# Substitutions in a minibinder against a Sphaerobacter PRC-barrel protein

The binder covers a patch of strands and neighbouring loops on a PRC-barrel domain-containing protein from Sphaerobacter. This surface mixes glycines and nonpolar side chains with histidines and charged residues, and the 64-residue binder lays two helices across it. All structures and binding effects here are predictions; none of these binders was made or tested.

Target: MSEHRADIHRGVPVVDSDGRGVGIVAGVREDDFLVHRLEACGIYIPKDAVARVESDRVVLSRGVTDIELERWPREMHWPISAGAGGADDFPS

Starting binder: PPPSPAVVVAQMEREYERRIRELRARLSELMKKADPGSRETIREMFRYLDFAQELLDLMKRRQA

Predicted complex (target, then binder):
């Protein structure tokens, strides 16, 4: 069985095309991978959006602004982000 | 010049550690005042932070 996922796996940091931190890989699917973000919903990023995998990080071909404009699926099951959005669920 | 990839990852680690610590403290205070309807939601938030901590630990081991 091929281990094609060896390049992208849980715990790998993800950066955008400018080197800005996006999040940490939380899971990998056939055509996309889930990137966990603390202050926003997790986001399923298509593997097509990966420019390259460096030694211990995934580099996206898009900047963080473009990522936010994409209609890629979000992880909406967490109470923190459901309906109220992350930090808004906390008294602050 | 743009920061090196290693510097960016180290900044992410620090931010995650700080944010997780802050959020745990806030959730603990919320749990003390939570009505019964809110407790399950707060526990799910703690589980979310435990999950984030596991990801951070994995990332740190890969960067060590």
């Amino acid at each position: 069985m091929s281990e094609h996922r060896a390049d992208i796996h849980r715990g790998v940091p993800v950066v955008d095309s400018d080197g800005r931190g996006v999040g940490i890989v939380a899971g990998v699917r056939e055509d996309d991978f889930l990137v966990h973000r603390l202050e926003a919903c997790g986001i399923y990023i298509p593997k097509d959006a990966v420019a390259r995998v460096e030694s211990d990080r995934v580099v996206l071909s898009r900047g963080v602004t473009d990522i936010e404009l994409e209609r890629w699926p979000r992880e909406m099951h967490w109470p923190i982000s459901a309906g109220a959005g992350g930090a808004d669920d906390f008294p602050s | 010049p743009p920061p090196s990839p290693a510097v960016v990852v180290a900044q992410m680690e620090r931010e995650y550690e700080r944010r997780i610590r802050e959020l745990r403290a806030r959730l603990s205070e919320l749990m003390k005042k939570a009505d019964p309807g809110s407790r399950e939601t707060i526990r799910e938030m703690f589980r979310y932070l435990d999950f984030a901590q596991e990801l951070l630990d994995l990332m740190k081991r890969r960067q060590a």

Each mutant is compared with the parent sequence, meaning the best design so far.

## Leu27Phe + Glu54Leu

This mutant is predicted to bind far more weakly. In the parent, Leu27 rests on target Phe90 and Glu54 grazes target Arg10. Losing an acid beside that arginine may hurt, but the mutant has no reliable pose to check.

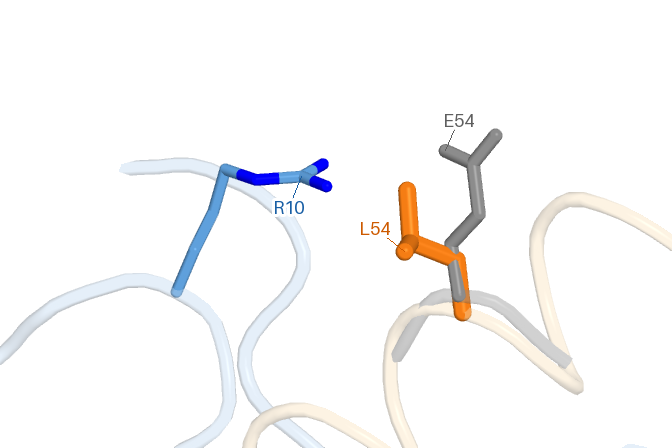
Glu54Leu near target Arg10, overlaid on the parent's pose, with the old side chain gray, the new one orange and target residues blue. These views use one predicted model apiece and draw its polar contacts as dashes; the description keeps to bonds found in a majority of the models.

## Val9Ile + Glu15Gln

The pair is predicted to strengthen binding and becomes the parent sequence. Ile9 keeps valine's contact with target Pro13 and also reaches Asp56, while Gln15 only brushes target Leu38. The extra carbon at position 9 plausibly improves packing, though neither substitution is tried alone.

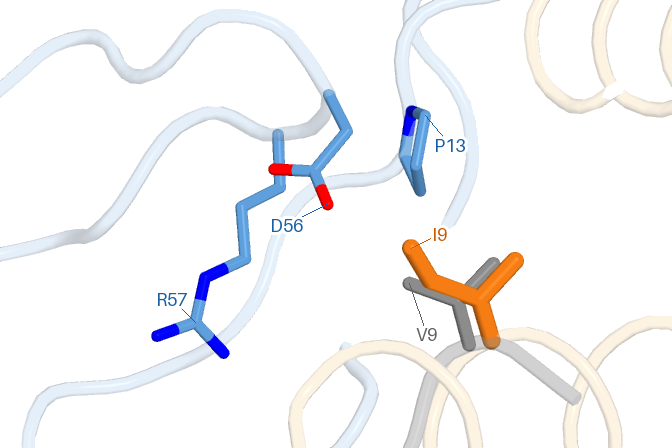
Val9Ile with target Pro13, Asp56 and Arg57.

## Arg19Glu + Arg62Lys

Binding is predicted to weaken sharply, and no dependable pose emerges. The parent's Arg19 lies against target Leu38, and its Arg62 touches target Val12 and hydrogen-bonds to the Ser55 backbone. Glu19 may be repelled by nearby target Glu39.

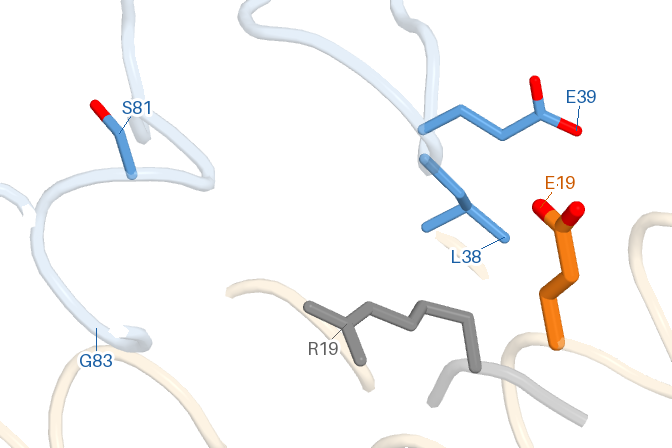
Arg19Glu with target Leu38 and Glu39.

## Leu23Phe + Arg26Val

These substitutions are predicted to be tolerated, with little change, so the parent stays. Phe23 gains an aromatic contact with target Phe90 to no evident benefit. Position 26 makes no lasting contact with either side chain.

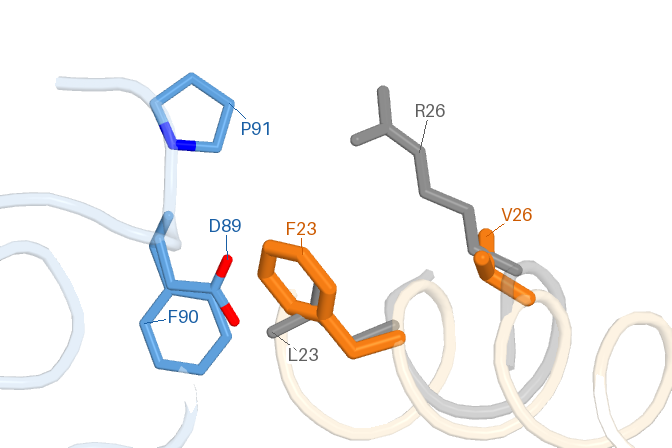
Leu23Phe + Arg26Val near target Asp89, Phe90 and Pro91.

## Pro1Ser + Ile9Thr

This mutant is predicted to bind more weakly and is dropped. Position 1 stays off the target. Where Ile9 sits against target Pro13 and Asp56, the smaller, polar threonine only skims Pro13, suggesting that nonpolar bulk matters here.

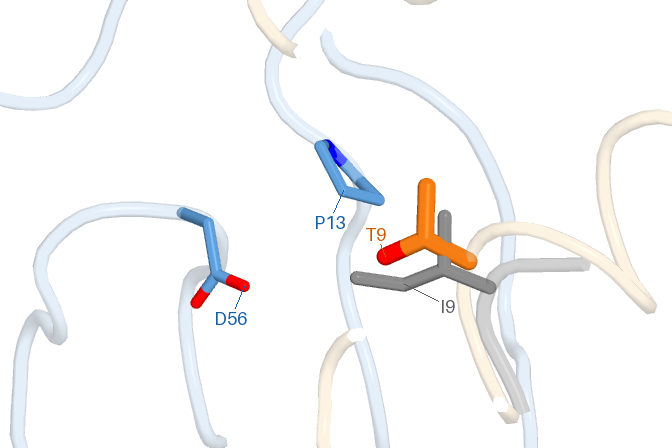
Ile9Thr with target Pro13 and Asp56.

## Pro5Ala + Gln15Ile

The combination is predicted to be very damaging. Ala5 meets target Arg57 as proline does, and Ile15, like glutamine, hardly reaches target Leu38. The contacts do not explain the loss.

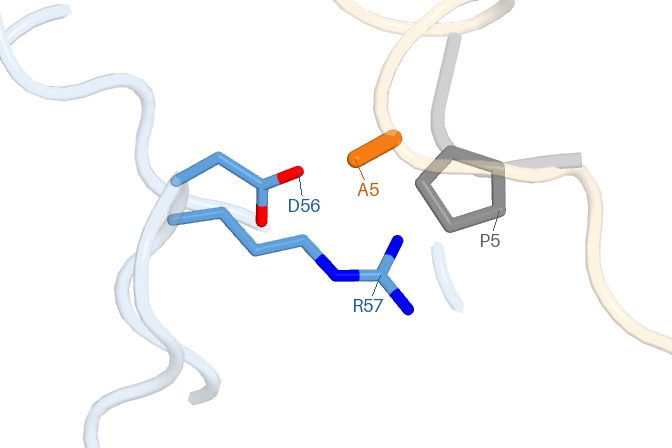
Pro5Ala with target Asp56 and Arg57.

## Met12Phe + Leu58Glu

Much weaker binding is predicted. Phe12 keeps methionine's contacts with target Gly21 and Gly23 but loses Pro13, and binder Ile9 leaves target Asp56. A rigid ring may fit this spot poorly. Glu58 adds a salt bridge to target Arg10, which does not rescue the mutant.

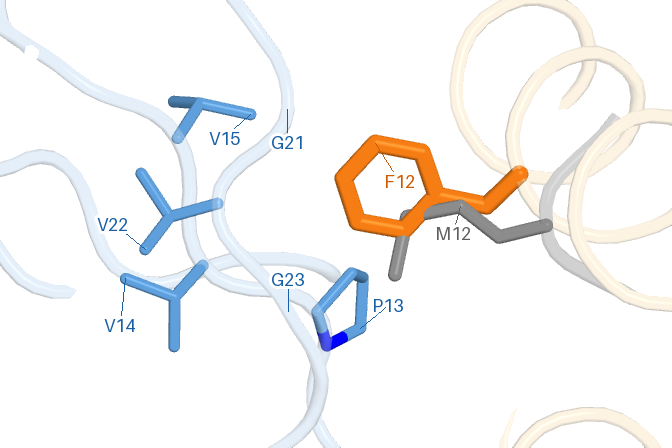
Met12Phe with target Pro13, Gly21 and Gly23.

## Arg19Phe + Met45Val

This pair is predicted to weaken binding severely, leaving no trustworthy pose. It removes the positive charge beside target Leu38 and shortens the methionine that reaches target Pro79 and Phe90. Either loss could be responsible.

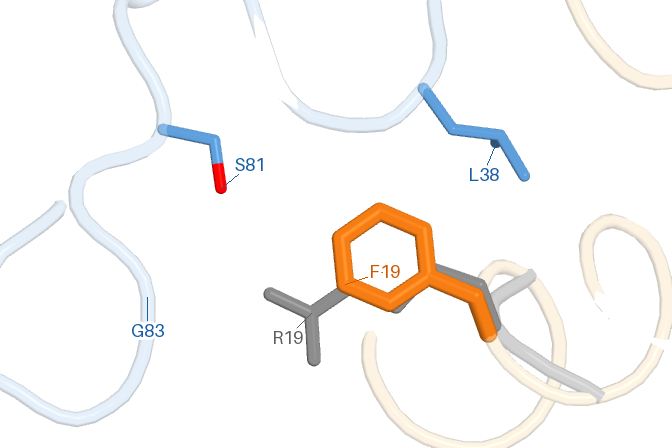
Arg19Phe near target Leu38, Ser81 and Gly83, overlaid on the parent's pose.

## Arg19Lys + Ala52Leu

The mutant is predicted to bind more tightly and becomes the parent. Lys19 preserves both the positive charge and the contact with target Leu38. Leu52 presses against target His36, which alanine scarcely reaches, so filling that gap is a plausible source of the gain.

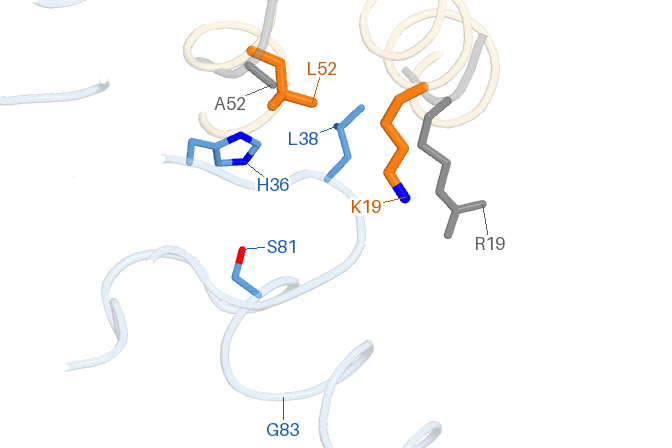
Arg19Lys + Ala52Leu with target His36 and Leu38.

## Met12Gln + Gln63Leu

These substitutions are predicted to weaken binding and are not kept. Met12 lies on target Pro13 and Gly23, whereas polar Gln12 only skims that region, and Leu63 loses glutamine's faint contacts. Binder Leu55 and Met59 also slip off target Ile24 and Pro13, respectively, suggesting looser packing overall.

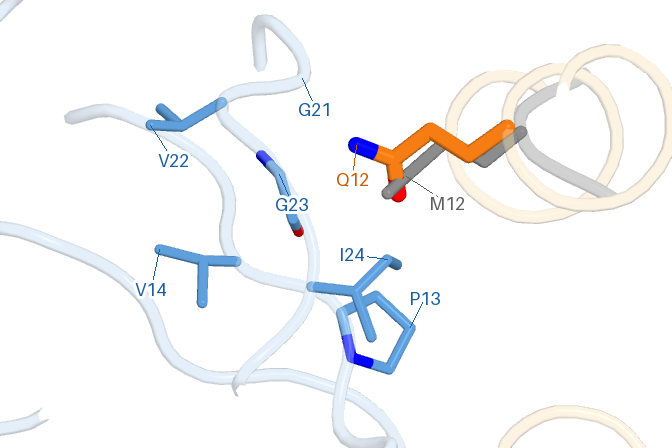
Met12Gln with target Pro13, Gly21, Gly23 and Ile24.

## Tyr16Met + Arg62Tyr

This combination is predicted to be highly damaging, and its pose is uncertain. The parent's Tyr16 sits against target Ile24, His36 and Leu38, hydrogen-bonding to the histidine's side chain and backbone. Methionine cannot reproduce those bonds, though replacing Arg62 beside target His9 and Val12 may also contribute.

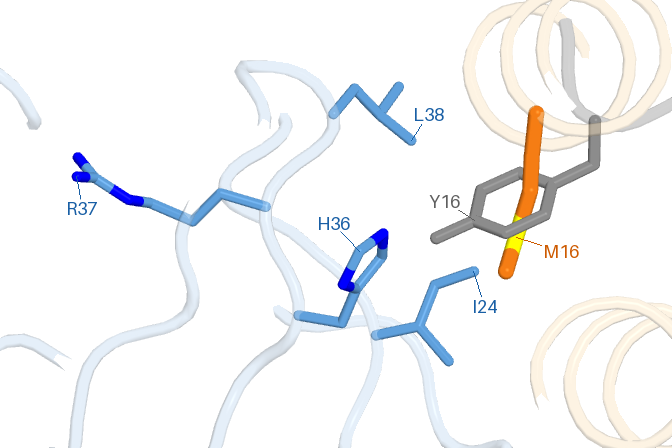
Tyr16Met with target Ile24, His36 and Leu38.

## Phe51Ser + Leu55Tyr

Far weaker binding is predicted, with no convincing pose. In the parent, both residues cover target Ala26 and His36, with Phe51 extending to Trp78 and Leu55 to Ile24. Serine probably leaves a gap, while tyrosine may crowd the strands.

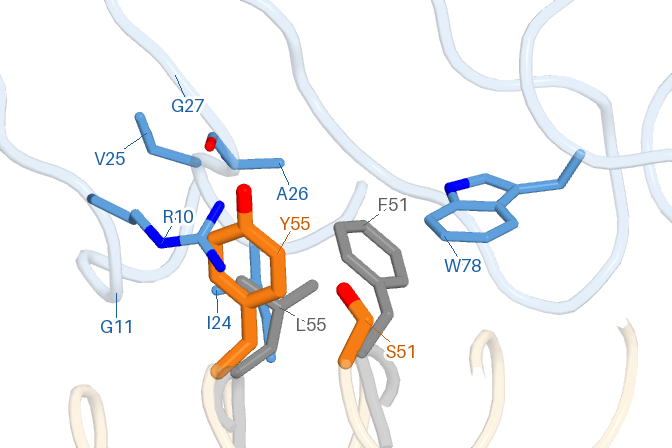
Phe51Ser + Leu55Tyr near target Ile24, Ala26 and Trp78, overlaid on the parent's pose.

## Phe51Met + Met59Asn

The mutant is predicted to bind more weakly and is set aside. Met51 holds none of the ring's contacts, and Asn59 trades target Pro13 and Ile24 for Gly11. Binder Leu55 loses target Ile24 and His36, and Glu54 loses its salt bridge to target Arg10, suggesting that the second helix sits less snugly.

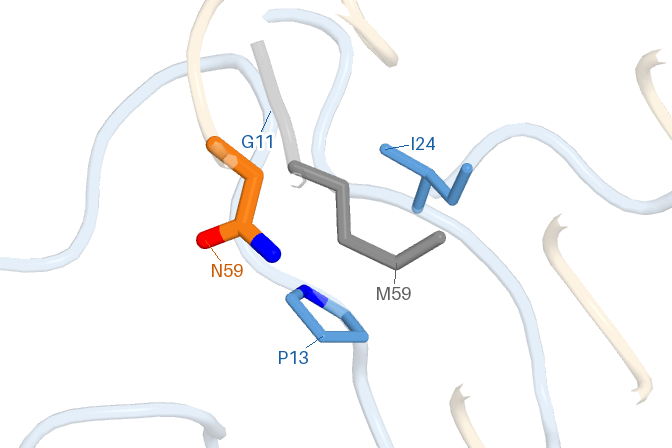
Met59Asn with target Gly11, Pro13 and Ile24.

## Val8Ala + Met59Ser

This pair is predicted to be advantageous and becomes the parent. Ala8 settles against target Arg20, replacing valine's glancing contacts. Ser59 gives up methionine's packing, but its backbone hydrogen-bonds to that of target Gly11. Binder Ile9 exchanges target Asp56 for Val15, and Leu58 gains Gly11. Smaller side chains may let the helices approach more closely.

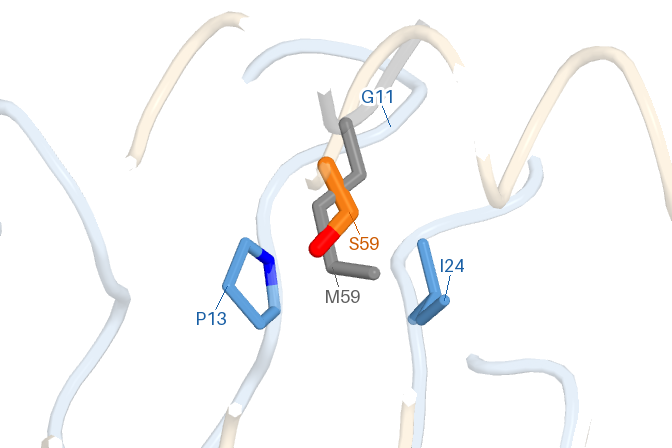
Met59Ser with target Gly11, Pro13 and Ile24.

## Ile9Gln + Leu23Arg

These substitutions are predicted to weaken binding greatly. Gln9 keeps target Pro13 and hydrogen-bonds to Arg57 but loses Val15. Arg23 stays on target Phe90 and bonds to the Asp88 backbone. Meanwhile binder Ser59 and Gln63 lose their bonds to the target backbone at Gly11 and Asp56, so the new polar contacts seem a poor exchange.

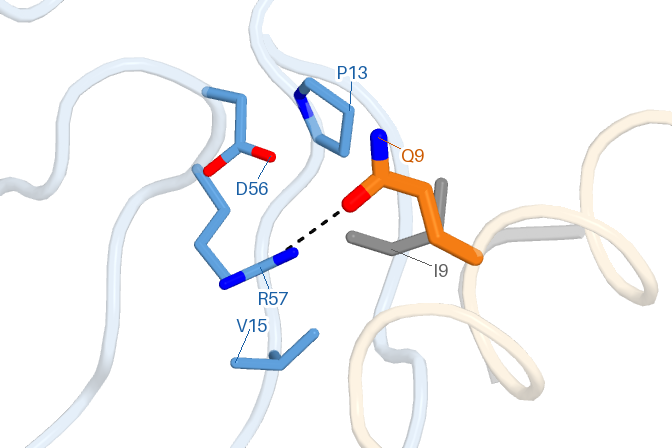
Ile9Gln with target Pro13, Val15, Asp56 and Arg57.

## Tyr16Phe + Ser59Leu

The mutant is predicted to bind much more weakly. Lacking the hydroxyl, Phe16 keeps target Ile24 and Leu38 but loses His36 and its hydrogen bonds. Leu59 restores packing on target Pro13 and Ile24, yet the backbone bond to Gly11 disappears. Both losses may matter.

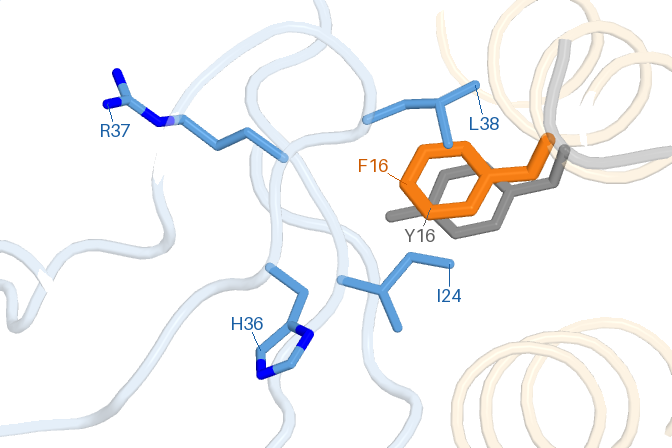
Tyr16Phe with target Ile24, His36, Arg37 and Leu38.

## The final design

The best design carries Val8Ala + Val9Ile + Glu15Gln + Arg19Lys + Ala52Leu + Met59Ser. It is predicted to bind far more tightly than the starting binder, with a confidently modelled interface.

Final binder: PPPSPAVAIAQMERQYERKIRELRARLSELMKKADPGSRETIREMFRYLDFLQELLDLSKRRQA

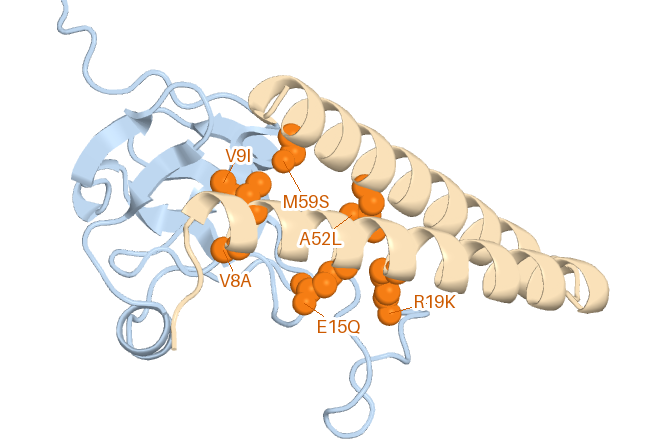
The final complex, with the target pale blue, the binder pale orange and side chains that differ from the start as orange spheres.

## What this target wants

Because substitutions come in pairs, individual preferences remain inferences. The predictions favor surrounding target His36 with hydrogen-bonding tyrosines at binder positions 16 and 48, an aromatic ring at 51, and leucines at 52 and 55. Around target Pro13, they favor nonpolar isoleucine at 9 and flexible methionine at 12.

Small residues appear to suit binder positions 8 and 59, the latter beside the target's Gly11 backbone. The favored designs also keep a positive charge at 19, Pro5 against target Arg57, Glu54 near target Arg10, and Arg62 by target Val12.

The predictions argue against polar residues at binder positions 9 and 12, a ring at 12, losing the Tyr16 hydroxyl or Phe51 ring, and an acid or aromatic at 19. They give no reason to add a salt bridge or hydrogen bond at the expense of existing packing.